# Design review: an antibody Fv against a TusA family sulfurtransferase

The target is a TusA family sulfurtransferase from a Candidatus Rokubacteria bacterium, or possibly one domain of that protein. The site spans its β-strands, one side of a helix and nearby loops, including both ends of the chain. Every structure and binding outcome described here is computed rather than measured.

Target sequence: MPGADLKLDCVGLFCPMPVLKTREAMRRLEPGQILEMTSDDPASEADVRSWTTRTGNELMEIDRNGATFRFLIRKAR

Starting Fv: VH: QVQLQQSGAELVKPGASVKLSCKASGYGFEYLIMYWVKQRPGQGLEWIGEINSNNGKTNFNEKFKSKATLTVDKSSSTAYMQLSSLTSEDSAVYYCTRGARFDYWGQGTLVTVSA VL: DIQMTQSPASLSVSVGETVTITCRASENIGDSLAWYQQKQGKSPQLLVYAASNLADGVPSRFSGSGSGTQYSLKINSLQSEDFGSYYCQHSYDIVRTFGGGTKLEIK

The predicted pose of the binder on its target:
Amino acid sequence: MPGADLKLDCVGLFCPMPVLKTREAMRRLEPGQILEMTSDDPASEADVRSWTTRTGNELMEIDRNGATFRFLIRKAR
Amino acid sequence: QVQLQQSGAELVKPGASVKLSCKASGYGFEYLIMYWVKQRPGQGLEWIGEINSNNGKTNFNEKFKSKATLTVDKSSSTAYMQLSSLTSEDSAVYYCTRGARFDYWGQGTLVTVSA
Amino acid sequence: DIQMTQSPASLSVSVGETVTITCRASENIGDSLAWYQQKQGKSPQLLVYAASNLADGVPSRFSGSGSGTQYSLKINSLQSEDFGSYYCQHSYDIVRTFGGGTKLEIK
Repeated sequence: MPGADLKLDCVGLFCPMPVLKTREAMRRLEPGQILEMTSDDPASEADVRSWTTRTGNELMEIDRNGATFRFLIRKAR
Repeated sequence: QVQLQQSGAELVKPGASVKLSCKASGYGFEYLIMYWVKQRPGQGLEWIGEINSNNGKTNFNEKFKSKATLTVDKSSSTAYMQLSSLTSEDSAVYYCTRGARFDYWGQGTLVTVSA
Repeated sequence: DIQMTQSPASLSVSVGETVTITCRASENIGDSLAWYQQKQGKSPQLLVYAASNLADGVPSRFSGSGSGTQYSLKINSLQSEDFGSYYCQHSYDIVRTFGGGTKLEIK
């Protein structure tokens, strides 16, 4: 994914770990910066959608490739 | 391929409002943000703002914050921009675009504000 | 907001010439810069992203360069289909701004 300021690999982790690590990684970013997170946990799409909706962070893109998800998330102001 | 189909040209009077649409089709739900861009005749591009279909959140160029209202209908994959209190300065082509790099562009909607 | 100053505003050149268009940001934008081409009557199209990466299908005669606040688009051996308008844009923060544009005309 072009344009990411930080990459986070959560392949092999299960709920709640991908979202917890996403939250921690987001603390390292400034508003407007972009995190790319990858996961192969089937729960991740729903968890990321819920987390971004609740926190106001911007889920920009979801790429689904086999069992793997790739999320592009922009930190909100 | 993602395709963006915009609504047809509008001829409107000063003081009126207009609502423009942008329908996404193809492999479209991988992109959650719709962006809007203004281009006055013979002039450059201005970023208006964006809307995220996942949470409804909007971000605006401050210049357009009171002019434009952005909404999305997830069930029809359609984004809308309403322009209010139209003046001649609002006569322009309005584009929707999608992707973090503005990868896909609609064909544009011409708005002409005339007495 | 980050302002983008693009030059020249217009340029009259012949097929086969080499052209350089520049874009200056009012602050460091960390290579978060794109270039778009707009042919007359058409929607803009992405040429370059992240300062130097060519978008898919863009001919190799196009190249982007620069860092920090100073960026350039170069067109080697200009072709007749290259005439039109060019815009830089930053994506460094949430609010995006375009440069004022460069109209490239046939001499």

Numbering is sequential along each chain and follows no antibody scheme. Antibody residues are marked heavy or light, and all others belong to the target. Each variant is compared with the working design, the best one up to that point.

## 1. Heavy p.Asn54Gln/p.Arg101Thr

Heavy Asn54 in CDR-H2 hydrogen bonds to Arg49, Thr52 and Thr53 on the target helix, and heavy Arg101 in CDR-H3 rests on Pro2. Predicted binding is stronger, and both substitutions enter the working design.

Heavy Gln54 bonds to Arg49 and Thr52, heavy Thr101 still meets Pro2, and heavy Leu32 gains contact with Glu61. The longer amide may fit the helix better, or Pro2 may prefer a smaller, uncharged neighbour.

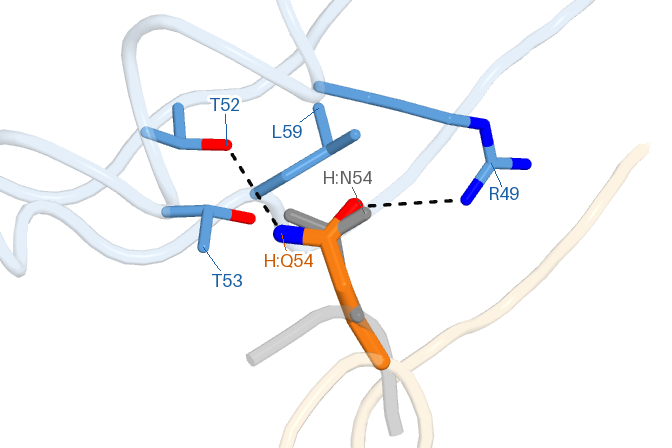
Heavy p.Asn54Gln with target Arg49, Thr52, Thr53 and Leu59, showing the old side chain in gray, the new one in orange and the target residues in blue. Here and below, any dashes link polar atoms that lie close in one sampled model; some don't hold up in repeat predictions, and the text doesn't count them.

## 2. Heavy p.Phe29Ile/p.Thr101Val

Heavy Phe29 in CDR-H1 lies against Met1, Glu61, Ile62 and Asp63, while heavy Thr101 touches Pro2. The modelled interaction gets much stronger, and both substitutions are carried forward.

Heavy Ile29 keeps those partners except Ile62, and heavy Val101 stays on Pro2. Replacing a hydroxyl with a methyl plausibly suits the nonpolar proline ring, and isoleucine may fit beside the strand more easily than phenylalanine. Either could account for the gain.

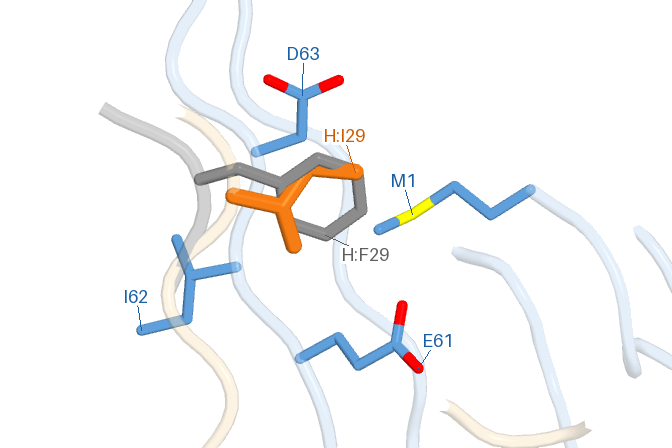
Heavy p.Phe29Ile with target Met1, Glu61, Ile62 and Asp63.

## 3. Heavy p.Tyr31Met/p.Ile33Leu

In CDR-H1, heavy Tyr31 leans on Glu61 and heavy Ile33 on Met60. This pair is predicted to impair binding and is set aside.

Heavy Met31 only grazes Met60 and Glu61, although heavy Leu33 keeps Met60 and adds a backbone hydrogen bond to it. Packing also lapses between heavy Ile29 and Met1, and between heavy Lys57 and Glu58. A flexible methionine may be a poor replacement for the broad tyrosine ring.

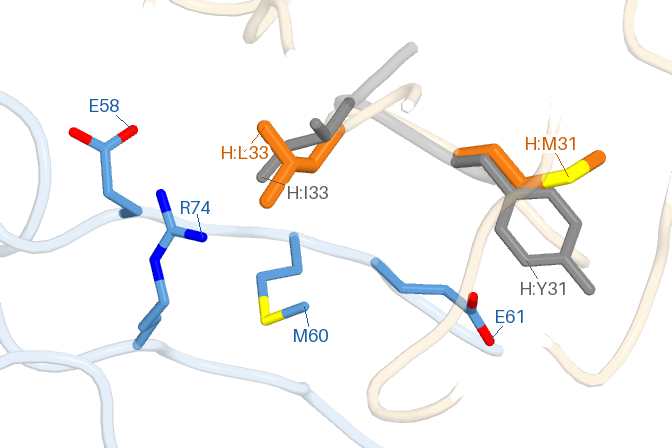
Heavy p.Tyr31Met/p.Ile33Leu with target Glu58, Met60, Glu61 and Arg74.

## 4. Heavy p.Leu32Val/p.Tyr35Pro

Heavy Leu32 covers the strand from Leu59 to Ile62 and pairs its backbone with Met60. Heavy Tyr35, also in CDR-H1, just brushes Met60 and Arg74. Predicted binding is much weaker, so the working design stands.

Heavy Val32 keeps the backbone bond but reaches only Leu59 and Met60, and heavy Pro35 has no lasting contact. Among other losses, heavy Asn52 releases the Leu59 backbone. Valine may be too short, and proline, which lacks a backbone NH, may distort the base of the loop.

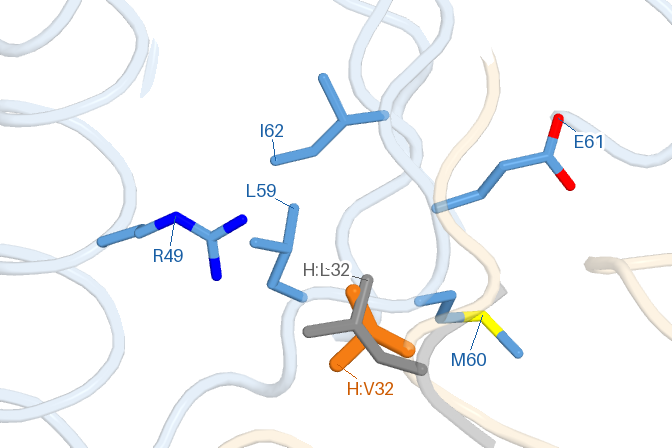
Heavy p.Leu32Val with target Arg49 and Leu59 to Ile62.

## 5. Heavy p.Glu30Phe/light p.Tyr49Met

Heavy Glu30 in CDR-H1 forms salt bridges with Arg49 and Arg64, despite nearby Glu45, and meets Ile62 through both packing and a backbone hydrogen bond. Light Tyr49, a framework residue, sits on Pro2. The modelled interaction gets much weaker, and neither substitution is kept.

Heavy Phe30 retains only the backbone bond. Light Met49 shifts to Met1 and heavy Val101 leaves Pro2, though heavy Gln54 gains a bond to Thr53. Removing the counter-charge for the arginines is a likely cost, perhaps compounded by uncovering Pro2.

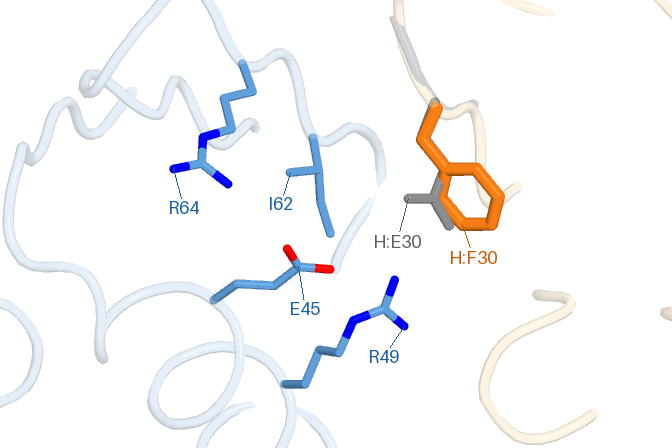
Heavy p.Glu30Phe with target Glu45, Arg49, Ile62 and Arg64.

## 6. Heavy p.Tyr35Arg/p.Gln54Ser

Heavy Tyr35 lies at the edge of Met60 and Arg74, while heavy Gln54 bonds to Arg49 and Thr52 and touches Leu59. The variant is predicted to impair binding greatly and is dropped.

Heavy Arg35 puts a positive charge beside Arg74, heavy Ser54 makes no stable contact, and heavy Leu32 slips off Glu61 and Ile62. Charge repulsion and a serine too short to reach the helix could both contribute.

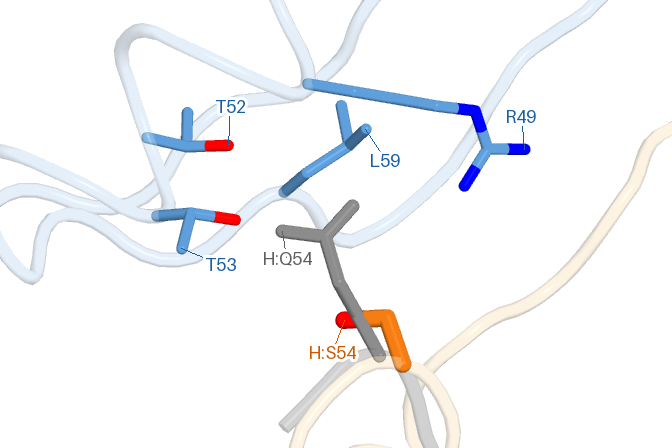
Heavy p.Gln54Ser with target Arg49, Thr52, Thr53 and Leu59.

## 7. Heavy p.Glu30Trp/p.Ala100Val

Heavy Glu30 pairs with Arg49 and Arg64, and heavy Ala100 in CDR-H3 bonds through its backbone to Glu61. Predicted binding is much weaker, leaving the working design unchanged.

Heavy Trp30 holds Ile62 but forms no salt bridges. Heavy Val100 keeps its bond and adds contact with Ile34 and Met60, while light Ser32 loses its bond to Asp5. As in variant 5, aromatic bulk appears not to make up for the missing carboxylate.

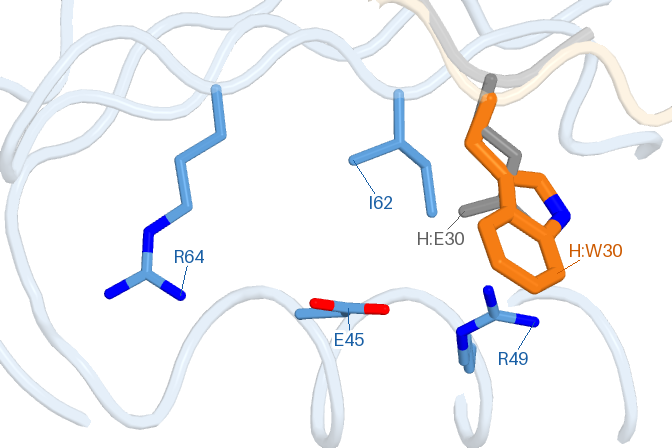
Heavy p.Glu30Trp with target Glu45, Arg49, Ile62 and Arg64.

## 8. Heavy p.Ile29Val/p.Gly56Asp

Heavy Ile29 touches Met1, Glu61 and Asp63, whereas heavy Gly56 in CDR-H2 has no regular partner on the target. The pair is predicted to improve binding and joins the working design.

Heavy Val29 keeps Glu61 and Asp63 but gives up Met1, and heavy Asp56 likewise finds no regular partner. The contacts do not explain the gain.

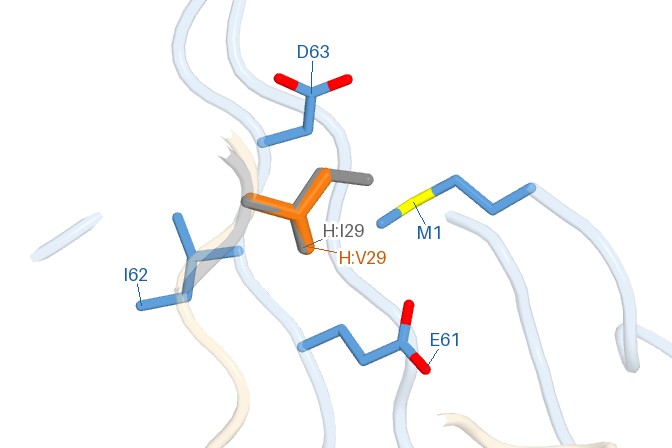
Heavy p.Ile29Val with target Met1, Glu61, Ile62 and Asp63.

## 9. Light p.Tyr49Trp/p.Asp93Phe

Light Tyr49 rests on Pro2, and light Asp93 in CDR-L3 skims Pro31, Gly32 and Arg77. Predicted binding is essentially unchanged, and the variant is not adopted.

Light Trp49 still covers Pro2, and light Phe93 only skims Pro31 and Gly32. One aromatic ring probably serves as well as another against the proline, while light position 93 seems too peripheral to matter much.

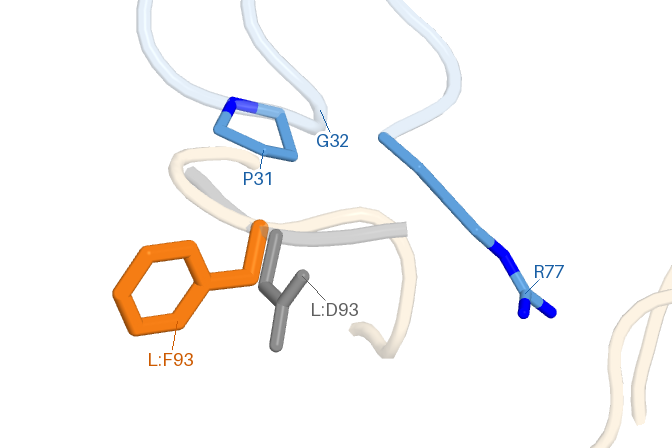
Light p.Asp93Phe with target Pro31, Gly32 and Arg77.

## 10. Light p.Tyr49Asp/p.Ser91Phe

Light Tyr49 contacts Pro2, and light Ser91 in CDR-L3 scarcely reaches Gly32. The modelled interaction gets weaker, so both original residues stay.

Light Asp49 remains on Pro2 and bonds to the backbone of Gly3, which light Phe91 also contacts. These additions may be outweighed by the cost of placing a charge against proline, or of accommodating a large ring in CDR-L3.

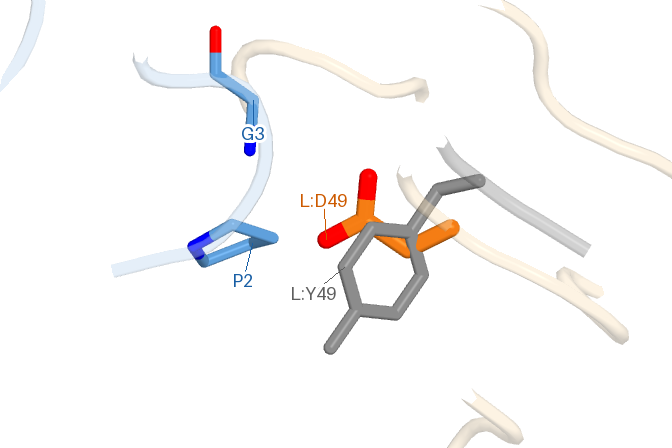
Light p.Tyr49Asp with target Pro2 and Gly3.

## 11. Heavy p.Ile33Thr/light p.Arg96Pro

Heavy Ile33 presses on Met60, and light Arg96 in CDR-L3 sits near the like charge of Arg74. With these substitutions, predicted binding is much weaker, and they are discarded.

Heavy Thr33 only brushes Leu59 and Met60, light Pro96 has no consistent contact, and light Ile94 loses Arg74. Any relief from repulsion seems smaller than the cost of reduced hydrophobic packing on Met60 or of a loop reshaped by proline.

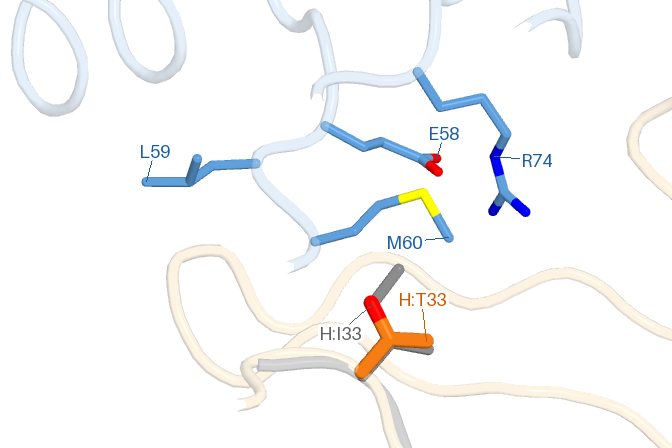
Heavy p.Ile33Thr with target Glu58, Leu59, Met60 and Arg74.

## 12. Heavy p.Gly99Leu/light p.Tyr92Trp

Heavy Gly99 in CDR-H3 grazes Glu61, and light Tyr92 in CDR-L3 grazes Pro31, Gly32 and Gln33. Enlarging both is predicted to impair binding severely, and the working design stands.

The variant cannot be placed reliably on the target, so its contacts are unknown. Heavy position 99 may need the small size or backbone freedom of glycine, but the tryptophan could also be responsible.

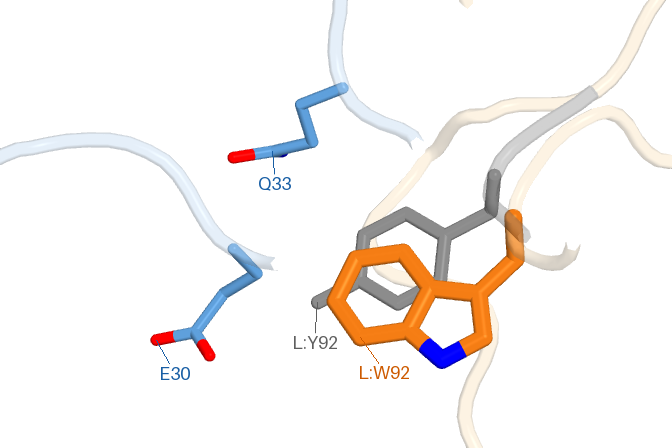
Light p.Tyr92Trp with target Glu30 and Gln33.

## 13. Light p.Ser32Leu/p.Ile94Pro

Light Ser32 in CDR-L1 hydrogen bonds to Asp5, and light Ile94 in CDR-L3 nestles against Gly32, Arg74 and Arg77. The modelled interaction gets much weaker, and the pair is not retained.

Light Leu32 touches Asp5 without bonding, light Pro94 loses Arg77, and heavy Asp103 now lies near the similarly charged Glu61. Covering a carboxylate with a nonpolar group is probably costly, and the reduced packing and new repulsion may add to the penalty.

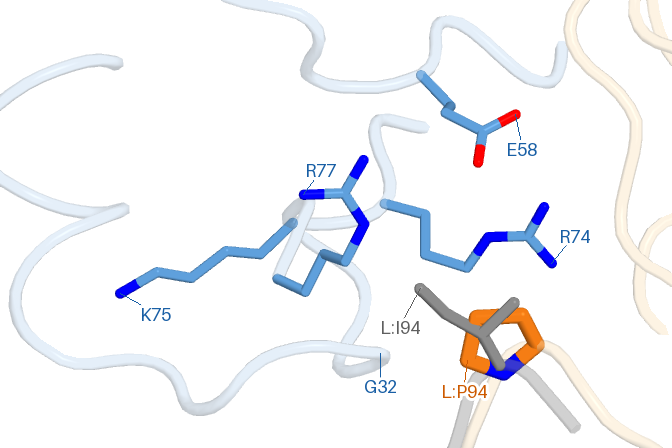
Light p.Ile94Pro with target Gly32, Glu58, Arg74, Lys75 and Arg77.

## 14. Heavy p.Leu32Phe/p.Asn52Asp

Heavy Leu32 lies along Leu59 to Ile62, and heavy Asn52 in CDR-H2 bonds to the Leu59 backbone. Predicted binding is much weaker, and neither substitution goes forward.

No dependable bound arrangement emerges, so any explanation is tentative. Phenylalanine may crowd the strand, while aspartate loses the amide's hydrogen bond donor and would bring negative charge near Glu58.

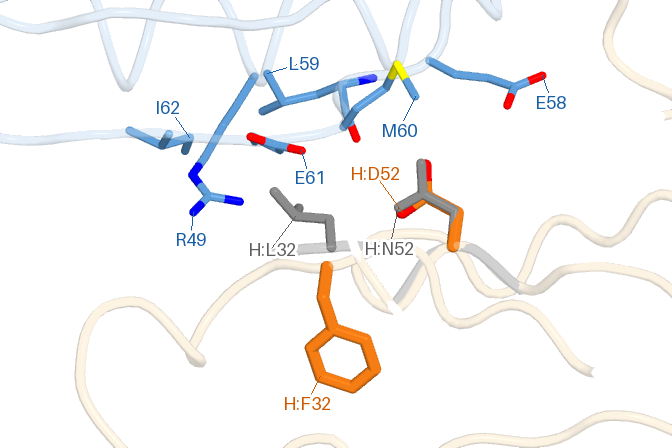
Heavy p.Leu32Phe/p.Asn52Asp laid onto the working design's pose, with target Arg49 and Glu58 to Ile62.

## 15. Heavy p.Ala100Tyr/light p.Asp93Val

Heavy Ala100 makes its backbone bond to Glu61, and light Asp93 lies at the fringe of Pro31, Gly32 and Arg77. The variant is predicted to impair binding and is set aside.

Heavy Tyr100 keeps the bond and reaches Gly3, Ile34 and Met60, while light Val93 has no persistent contact. Heavy Asn52 gains a bond to Glu58, but heavy Val29 loses Glu61 and light Ser32 loses Asp5. That last loss also occurs in variant 7, suggesting that bulk at heavy position 100 displaces neighbouring contacts.

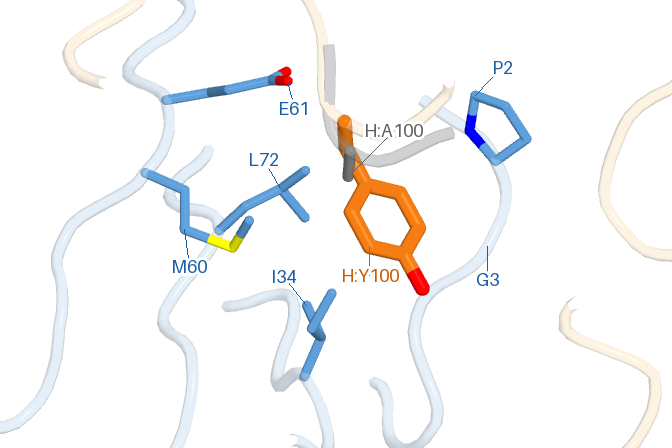
Heavy p.Ala100Tyr with target Pro2, Gly3, Ile34, Met60, Glu61 and Leu72.

## 16. Heavy p.Glu50Trp/light p.Tyr92Asn

Heavy Glu50 in CDR-H2 forms a salt bridge with Arg74 while lying close to Glu58, and light Tyr92 brushes Pro31 to Gln33. The modelled interaction gets much weaker, so the working design is retained.

Heavy Trp50 gives up the bridge and lies on Glu58, which loses its salt bridge with heavy Lys57 and its hydrogen bond with heavy Asn59. Light Asn92 stays marginal, by Gly32 and Gln33. Disruption of the polar network around Glu58 and Arg74 is the likelier cause.

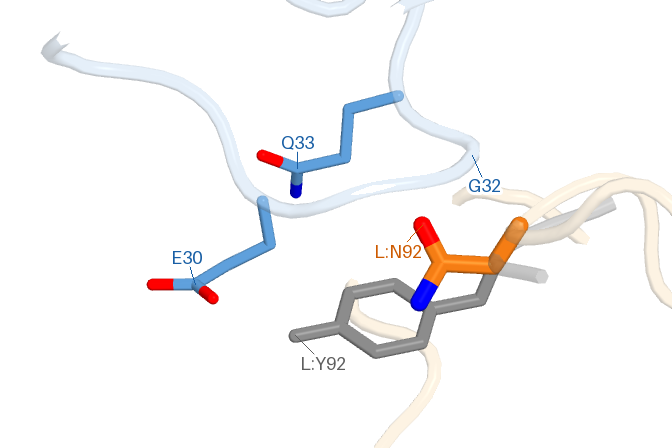
Light p.Tyr92Asn with target Glu30, Gly32 and Gln33.

## 17. Heavy p.Gln54Leu/p.Ala100Tyr

Heavy Gln54 bonds to Arg49 and Thr52 and touches Leu59, while the heavy Ala100 backbone bonds to Glu61. Predicted binding is much weaker, and the variant is dropped.

Heavy Leu54 retains only Leu59. Heavy Tyr100 keeps its bond and spreads over Pro2, Gly3, Ile34, Met60 and Leu72, but heavy Val29 and heavy Leu32 lose Glu61, and light Ser32 again loses Asp5. The larger setback than in variant 15, which shares the tyrosine, suggests that the hydrogen bonds to the helix matter.

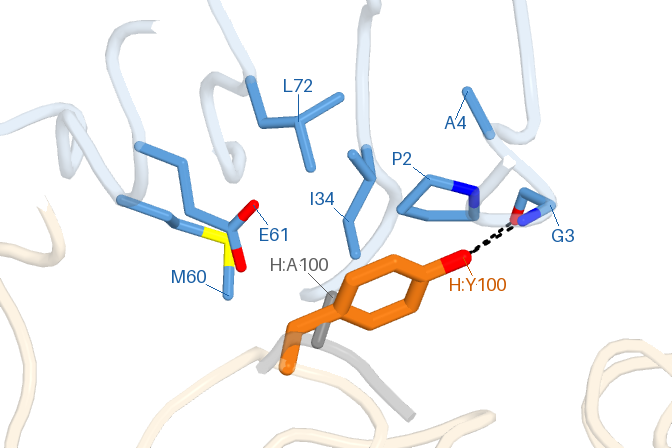
Heavy p.Ala100Tyr with target Pro2, Gly3, Ala4, Ile34, Met60, Glu61 and Leu72.

## The resulting design and what the target wants

The best design is variant 8, which differs from the start by heavy p.Phe29Val/p.Asn54Gln/p.Gly56Asp/p.Arg101Val. Its predicted binding is much stronger than that of the starting Fv, and its interface is modelled with confidence.

Final Fv: VH: QVQLQQSGAELVKPGASVKLSCKASGYGVEYLIMYWVKQRPGQGLEWIGEINSQNDKTNFNEKFKSKATLTVDKSSSTAYMQLSSLTSEDSAVYYCTRGAVFDYWGQGTLVTVSA VL: DIQMTQSPASLSVSVGETVTITCRASENIGDSLAWYQQKQGKSPQLLVYAASNLADGVPSRFSGSGSGTQYSLKINSLQSEDFGSYYCQHSYDIVRTFGGGTKLEIK

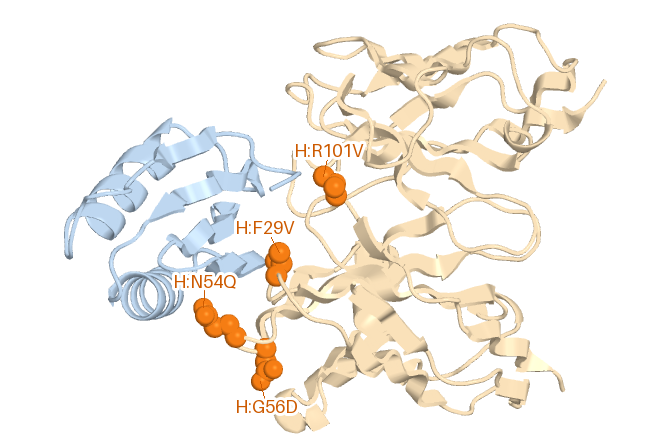
The whole final complex, with the target in pale blue, the Fv in pale orange and the side chains that differ from the start as orange spheres.

Every variant pairs two substitutions, so preferences at single positions are inferences. The predictions favor a CDR-H1 laid along the target strand from Leu59 to Asp63, with backbone bonds to Met60 and Ile62. That arrangement suits a compact aliphatic residue at heavy 29, tyrosine at heavy 31, leucine at heavy 32 and a hydrophobic side chain at heavy 33.

Around this core they favor matched polar partners: heavy Glu30 for Arg49 and Arg64, heavy Glu50 for Arg74, and heavy Lys57 and heavy Asn59 for Glu58. Heavy Asn52 supplies a bond to the Leu59 backbone, heavy Gln54 reaches the helix, and light Ser32 satisfies Asp5. Pro2 appears to prefer heavy Val101 and an aromatic ring at light 49, while light Ile94 provides packing near the target's C-terminus.

The predictions argue against trading salt bridges or hydrogen bonds for hydrophobic bulk, enlarging heavy 99 or 100, adding positive charge beside Arg74, and placing proline at heavy 35, light 94 or light 96.